The target is a site-specific DNA-methyltransferase (adenine-specific) from Phytoplasma.

Target sequence: MWRQSFQNPDHFVHKVQKIENYLYQHQEQTQQKQAFKHLLNQYNQNSRKSKKLTRSAIFYVLNKYAFRGITRYDRHNNLKATFGYKPKKNAHH

Starting minibinder sequence: SNPVYVESDQSNGTLTLSIKDPKVLAKFKKGATLTVTAGDTTKTQKATYEELMTVPVTFKKDNLKNPIFITVGSDDDDDNTLYVTYDPAKVNQ

In silico complex, binder last:
């Protein structure tokens, strides 16, 4: 069996961009905070969400936009982070 | 256009999610994991391919007043993931 179906190409950058856009799709920081919390909960939910590439992309975004870039794991291996309230450079309006 | 249709009934705390486009639904042939954040509550549940046509999720009534954050993750490796925010205050139909 020499032919292999190639796994999907690594789309890490595209997944990161999609998650970033989701985080900042609303300009209100309250909604950005809730989207961040949603992504953190998704990261910490177990099992099927532990797909390697998607989970890594979520972590990258959480770490990038966490307060002071601080992320850590508690004794239950849950990621802890607080939203940093960083705008996406007032990216577009 | 909208990959996930969302209906909410704040009177009984019911949220109903539906994937109606067959091309979108086909991305979840092996099932999906849904993560839904409403207010202070995040729920995760699995849905089969057939169940994704109509997925009920129950929350406290007050949790459905504000924007609701939804992720639909394919249970395949390196999957298609949908990120949706539903704002019950901005439903114009």
């Amino acid at each position: 069996m020499w032919r292999q179906s190639f796994q999907n190409p690594d789309h890490f950058v595209h997944k990161v961009q999609k998650i970033e856009n989701y985080l900042y799709q609303h300009q209100e920081q309250t909604q950005q905070k809730q989207a961040f919390k949603h992504l953190l909960n998704q990261y910490n939910q177990n099992s099927r969400k532990s797909k390697k590439l998607t989970r890594s992309a979520i972590f990258y975004v959480l770490n990038k936009y966490a307060f002071r870039g601080i992320t850590r794991y508690d004794r239950h291996n849950n990621l802890k982070a607080t939203f940093g309230y960083k705008p996406k450079k007032n990216a577009h309006h | 256009s909208n990959p996930v249709y969302v209906e909410s009934d704040q009177s009984n705390g019911t949220l109903t999610l539906s994937i109606k486009d067959p091309k979108v639904l086909a991305k979840f042939k092996k099932g999906a994991t849904l993560t839904v954040t409403a207010g202070d509550t995040t729920k995760t549940q699995k849905a089969t391919y057939e169940e994704l046509m109509t997925v009920p999720v129950t929350f406290k009534k007050d949790n459905l007043k504000n924007p609701i954050f939804i992720t639909v993750g394919s249970d395949d490796d390196d999957d298609n993931t949908l990120y949706v925010t539903y704002d019950p205050a901005k439903v114009n139909q």

All structures and binding changes here are computer predictions, not measurements.

## Mutant 1

Problem: What does p.Val36Leu + p.Thr37Ser + p.Phe69Ala + p.Asp78Gln do to the starting binder, the initial parent sequence?

Solution: It is predicted to impair binding severely, and no reliable complex emerges. The parent's Phe69, on strand 6, rests against target Tyr22, Gln31, Gln34, Ala35 and His38. Alanine probably cannot fill that space, though the other mutations may contribute.

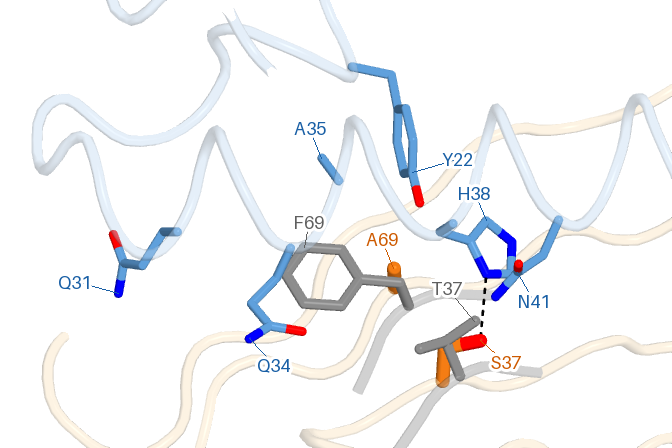
Binder p.Phe69Ala + p.Thr37Ser near target Tyr22, Gln34 and His38, with old side chains gray, new ones orange and target residues blue. Dashes in these pictures mark polar contacts in a single prediction; the text counts only contacts that most of the models share.

## Mutant 2

Problem: How does p.Val36Ser + p.Thr42Leu + p.Phe69Ile + p.Ile70Leu fare?

Solution: This is a much poorer predicted binder, with uncertain placement. Leucine lacks the hydroxyl of binder Thr42, which hydrogen-bonds to target Asn41. Isoleucine keeps position 69 hydrophobic but offers no flat ring.

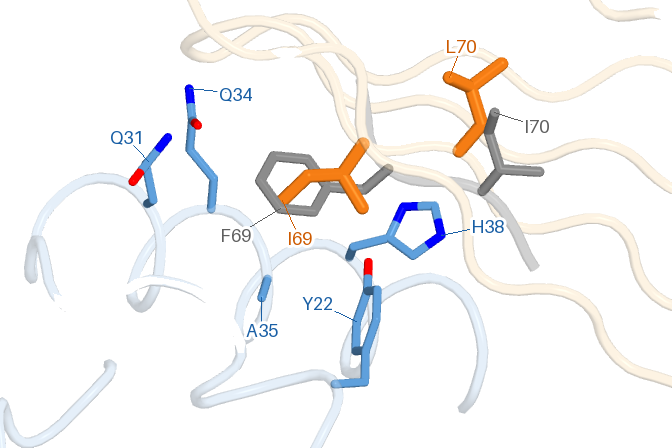
Binder p.Phe69Ile + p.Ile70Leu beside target Tyr22, Ala35 and His38.

## Mutant 3

Problem: What follows from p.Thr44Ala + p.Asp78Tyr + p.Asp79Gly + p.Tyr83Lys?

Solution: A large predicted loss follows, without a dependable structure. The parent's Tyr83, on strand 7, lies against target Lys18, Ile19 and Tyr22, where lysine might bring charge repulsion. Alanine also forfeits binder Thr44's hydrogen bond to target Gln45.

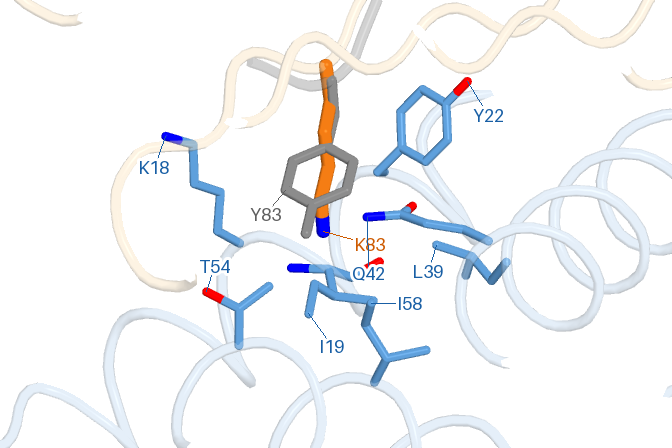
Binder p.Tyr83Lys, overlaid on the parent's pose, near target Lys18, Ile19 and Tyr22.

## Mutant 4

Problem: How does p.Lys46Tyr + p.Ile70Met + p.Asp77Leu affect the complex?

Solution: It is predicted to destabilize the complex greatly. The new loop residue Leu77 reaches target Asn46, Thr54 and Ile58, and Met70 retains the backbone bond to target Tyr22. However, the binder shifts, and its Gly39 and Phe69 lose contact with target Gln34 and Gln31, respectively. The new contacts apparently do not compensate.

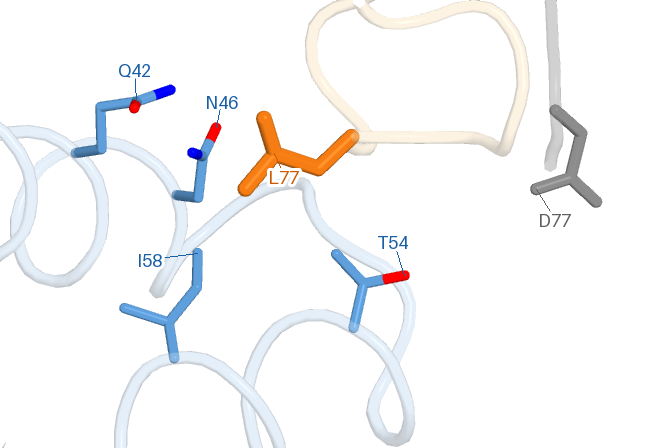
Binder p.Asp77Leu near target Asn46, Thr54 and Ile58, with the parent overlaid on the new pose.

## Mutant 5

Problem: What is expected of p.Gly39Gln + p.Ile70Tyr + p.Val84Leu + p.Thr85Phe?

Solution: Predicted binding falls sharply, leaving the arrangement unresolved. The parent's Thr85 hydrogen-bonds to target Tyr22 and Gln25, which a phenylalanine side chain cannot do. The other three positions bond through their backbones, which added bulk might displace.

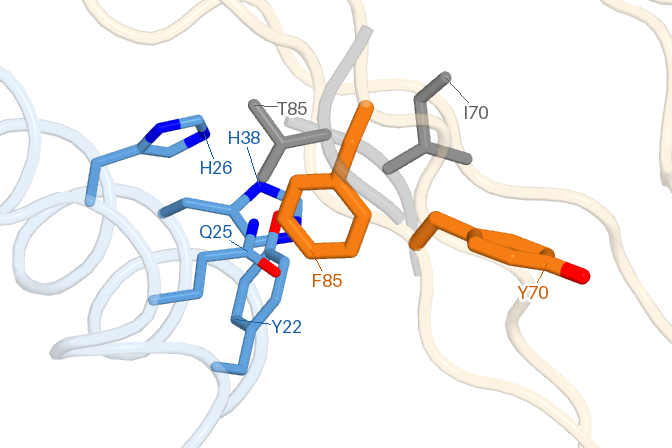
Binder p.Thr85Phe + p.Ile70Tyr, overlaid on the parent's pose, near target Tyr22, Gln25 and His26.

## Mutant 6

Problem: Does p.Gly39Ala + p.Thr42Ile + p.Val84Leu change predicted binding?

Solution: It brings a large predicted loss and no trustworthy pose. Isoleucine branches like binder Thr42 but cannot hydrogen-bond to target Asn41. Binder Gly39, whose backbone bonds to target Gln34, may give its loop a shape that even alanine strains.

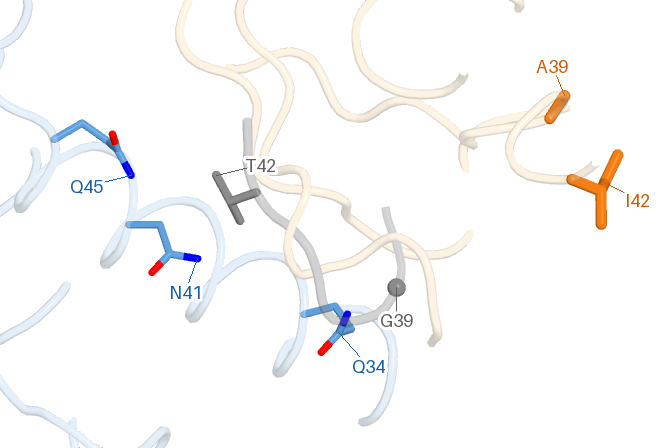
Binder p.Thr42Ile + p.Gly39Ala, overlaid on the parent's pose, near target Gln34 and Asn41.

## Mutant 7

Problem: How does p.Val36Leu + p.Val84Leu + p.Thr85Leu compare with the parent sequence?

Solution: It is a far poorer predicted binder. Binder Leu36 still only grazes target His38, and Leu84 keeps the backbone bond to target Tyr22. Leu85 touches target Gln25 but loses threonine's hydrogen bonds, suggesting that this site prefers a polar group.

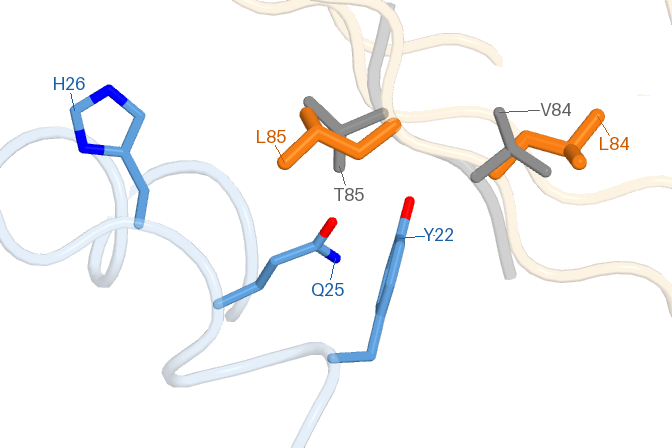
Binder p.Thr85Leu + p.Val84Leu beside target Tyr22, Gln25 and His26.

## Mutant 8

Problem: What happens with p.Pro67Ile + p.Phe69Leu + p.Asp79Phe + p.Tyr83Val?

Solution: The combination is predicted to impair binding greatly, and the binder cannot be placed reliably. Both rings that meet target Tyr22 give way to smaller side chains, probably thinning the hydrophobic center of the interface.

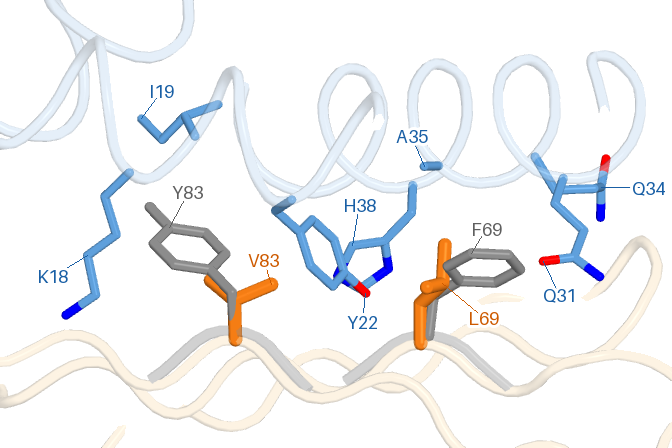
Binder p.Phe69Leu + p.Tyr83Val, overlaid on the parent's pose, near target Ile19, Tyr22 and His38.

## Mutant 9

Problem: What is the effect of p.Gly39Ile + p.Ser74Glu?

Solution: The pair is predicted to destabilize the complex markedly, with no convincing pose. Binder Gly39 and Ser74 make backbone bonds to target Gln34 and Lys51, respectively. Branched isoleucine may distort the glycine loop, but the mutations' effects cannot be separated.

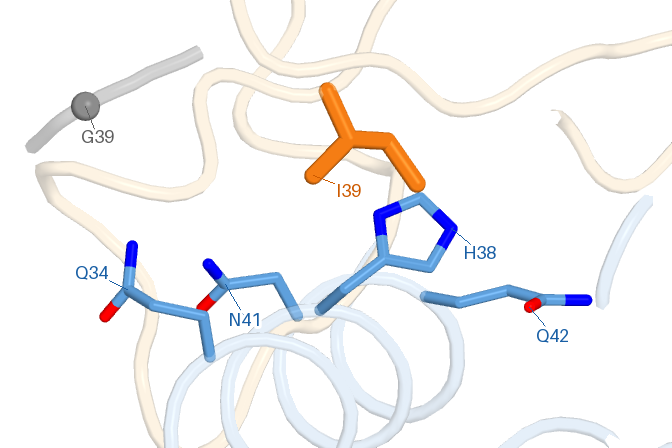
Binder p.Gly39Ile, overlaid on the parent's pose, near target Gln34 and His38.

## Mutant 10

Problem: How does p.Phe69Leu + p.Tyr83Leu perform?

Solution: The predicted loss is large. Both leucines still touch target Tyr22, but Leu69 no longer reaches target Gln31, and Leu83 misses target Ile19. Binder Thr85 also loses its bond to Tyr22. Hydrophobicity alone seems insufficient, with ring size and shape likely mattering at one or both sites.

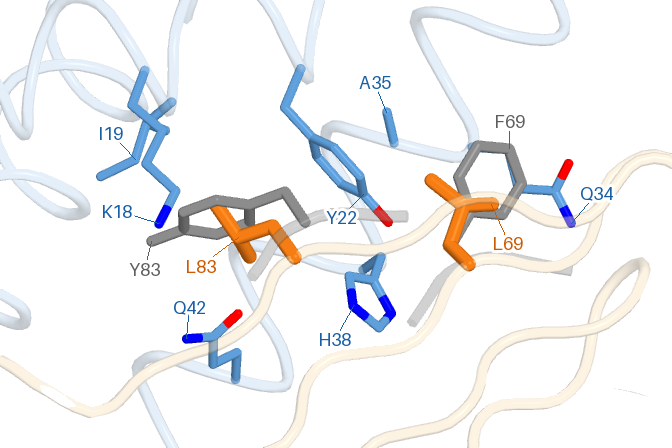
Binder p.Phe69Leu + p.Tyr83Leu beside target Lys18, Ile19, Tyr22 and His38.

## Mutant 11

Problem: What results from p.Thr42Arg + p.Phe69Val + p.Ile70Ala?

Solution: A much poorer predicted binder results, its position unsettled. Valine probably covers too little of Phe69's site, while long, charged arginine may fit badly where binder Thr42 meets target Asn41.

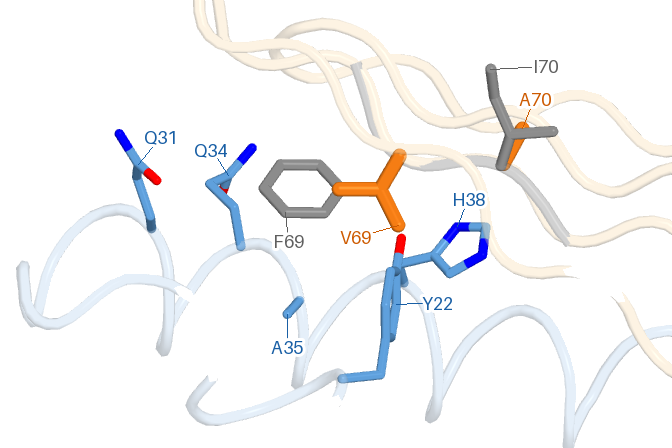
Binder p.Phe69Val + p.Ile70Ala, overlaid on the parent's pose, near target Tyr22, Ala35 and His38.

## Mutant 12

Problem: What does p.Thr35Leu + p.Thr44Ser do?

Solution: It is predicted to improve binding and becomes the parent sequence. On strand 3, Leu35 keeps threonine's contacts with target His38 and Gln42 and adds Asn41, while Ser44 only brushes target Gln45. Binder Tyr83 gains a hydrogen bond to target Gln42, although Thr85 loses its bond to target Tyr22. Leucine's longer reach along the helix is a plausible, unproven explanation.

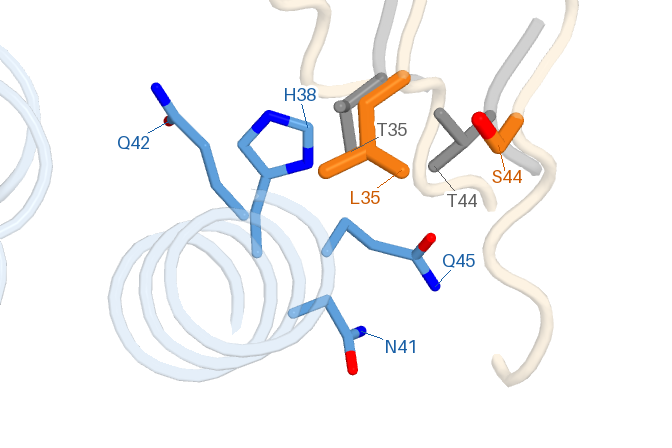
Binder p.Thr35Leu + p.Thr44Ser beside target His38, Asn41, Gln42 and Gln45.

## Mutant 13

Problem: How does p.Tyr83Trp + p.Thr85Ser + p.Val91Gly fare?

Solution: This is a predicted gain, carried forward as the parent sequence. Trp83 gives up tyrosine's hydrogen bond to target Gln42 but keeps its packing and also reaches target Leu39 and Ile58. The larger ring probably fills this hydrophobic site better. Ser85 hydrogen-bonds to target His26 instead of Gln25, and binder position 91 makes no lasting contact.

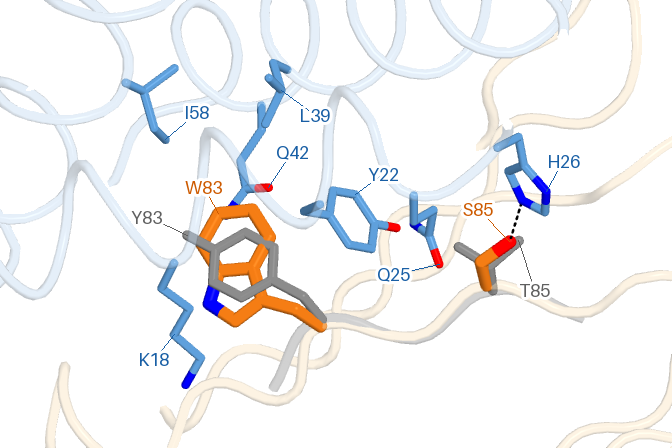
Binder p.Tyr83Trp + p.Thr85Ser among target Tyr22, His26, Leu39 and Ile58.

## Mutant 14

Problem: What follows from p.Leu35Ala + p.Asn66Asp + p.Phe69Glu + p.Asp79Asn?

Solution: Predicted binding drops steeply, and no reliable complex forms. Alanine shortens binder position 35, and glutamate puts charge where Phe69's ring lay. Neutral asparagine also cannot keep the salt bridge that binder Asp79 now makes with target Lys15.

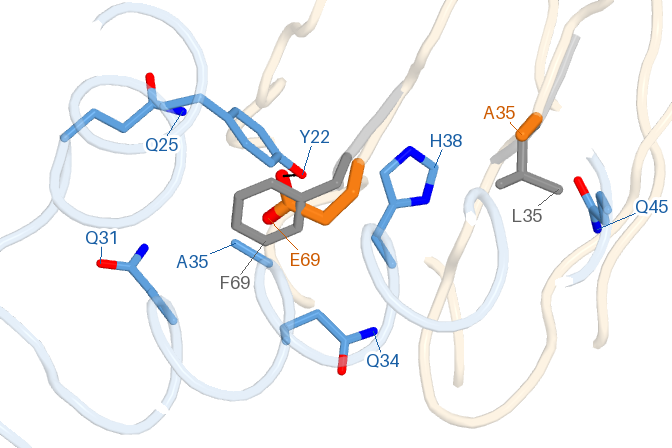
Binder p.Phe69Glu + p.Leu35Ala near target Tyr22, Gln34 and His38.

## Mutant 15

Problem: How does p.Gly39Met + p.Ser44His affect the complex?

Solution: It is predicted to destabilize the complex severely, leaving the pose uncertain. In this parent, Ser44 hydrogen-bonds to target Gln45, and Gly39 to target Gln34 through its backbone. Larger side chains could disturb either contact.

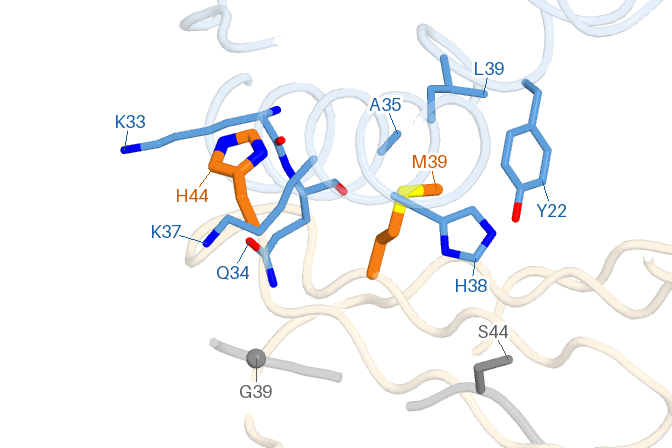
Binder p.Ser44His + p.Gly39Met, overlaid on the parent's pose, with target Gln34, Lys37 and His38.

## Mutant 16

Problem: What is expected of p.Leu35Val + p.Gly39Lys + p.Asp78Trp?

Solution: It is a far poorer predicted binder, lacking a dependable pose. The parent's Asp78 now sits against target Lys51 and hydrogen-bonds to the side chain and backbone of target Thr54. Bulky tryptophan probably cannot reproduce this, though the other mutations may share responsibility.

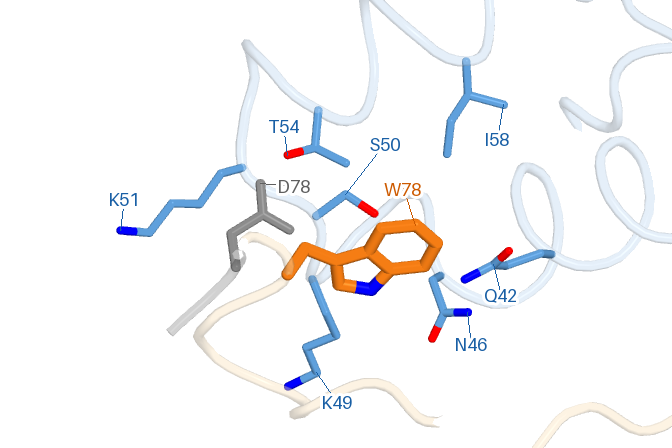
Binder p.Asp78Trp near target Ser50, Lys51 and Thr54.

## Mutant 17

Problem: What happens with p.Asp62Lys + p.Pro67Val + p.Gly73Asp + p.Ser74Pro?

Solution: The set is predicted to stabilize the complex and becomes the parent sequence. Asp73 forms a salt bridge with target Lys51, a likely contributor, and Pro74 preserves the backbone bond to that lysine. Val67 touches target His26 and Gln31 as proline did, while Lys62 has no steady target partner. Binder Asp77 and Asp78 gain backbone bonds to target Lys51 and Lys15, respectively, and Asn66 replaces Gly39 in bonding to target Gln34.

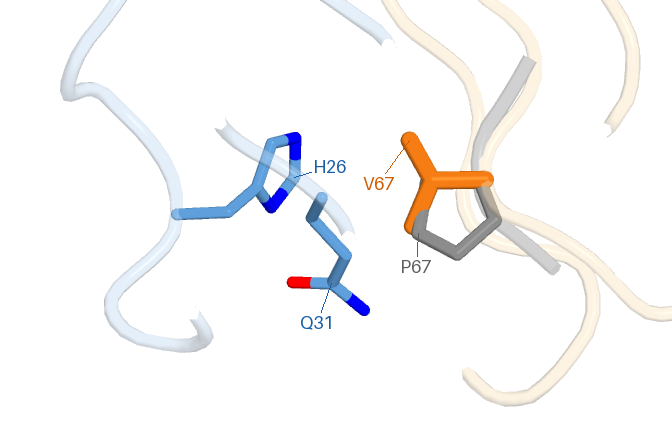
Binder p.Pro67Val beside target His26 and Gln31.

## Mutant 18

Problem: What does p.Leu35Asn + p.Gly39Phe + p.Asp78Lys do?

Solution: It is predicted to impair binding greatly, with no credible placement. Lysine reverses binder Asp78's charge near target Lys15 and Lys51, probably causing repulsion and disrupting the bonds to target Thr54. Asparagine also removes Leu35's hydrophobic surface.

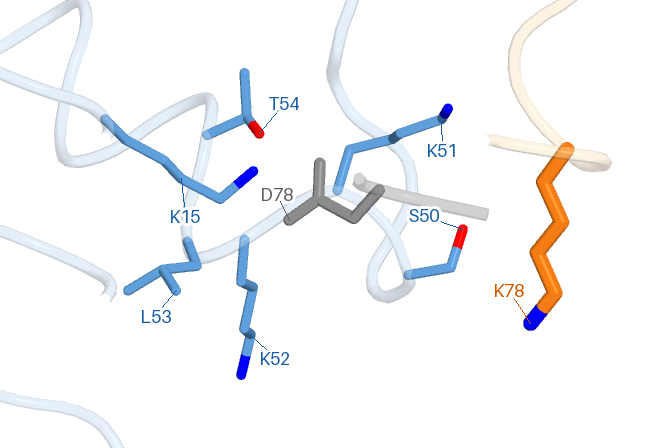
Binder p.Asp78Lys, overlaid on the parent's pose, near target Lys15, Lys51 and Thr54.

## What the target wants

The best design is mutant 17, which also carries the mutations of mutants 12 and 13. It is a far better predicted binder than the start, with a confidently modelled interface.

Final sequence: SNPVYVESDQSNGTLTLSIKDPKVLAKFKKGATLLVTAGDTTKSQKATYEELMTVPVTFKKKNLKNVIFITVDPDDDDDNTLWVSYDPAKGNQ

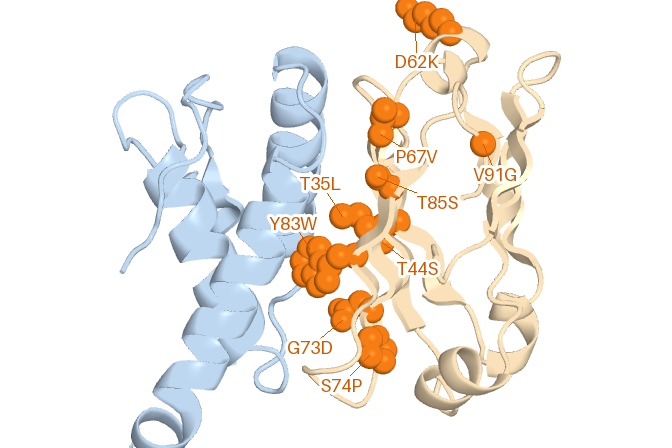
The final complex, with the target pale blue, the binder pale orange and mutated side chains as orange spheres.

The predictions favor two large aromatic residues on the binder's strands: Phe69 against target Tyr22, Ala35 and His38, and Trp83 reaching target Ile19, Leu39 and Ile58. Binder Leu35 adds packing along target His38, Asn41 and Gln42, while the backbones of binder residues 70 and 84 bond to target Tyr22.

Around this center, they favor small hydroxyl side chains: binder Thr37 and Thr71 at target His38, Thr42 at Asn41, Ser44 at Gln45, and Ser85 at Gln25 and His26. They also favor acidic residues, with binder Asp73 at target Lys51, Asp78 at Thr54 and Asp79 at Lys15.

The predictions argue against shrinking either ring, making the hydroxyl sites bulky or hydrophobic, removing the aspartates at binder positions 77 to 79, or replacing binder Gly39. Because every mutant combines mutations, these single-position preferences remain inferences.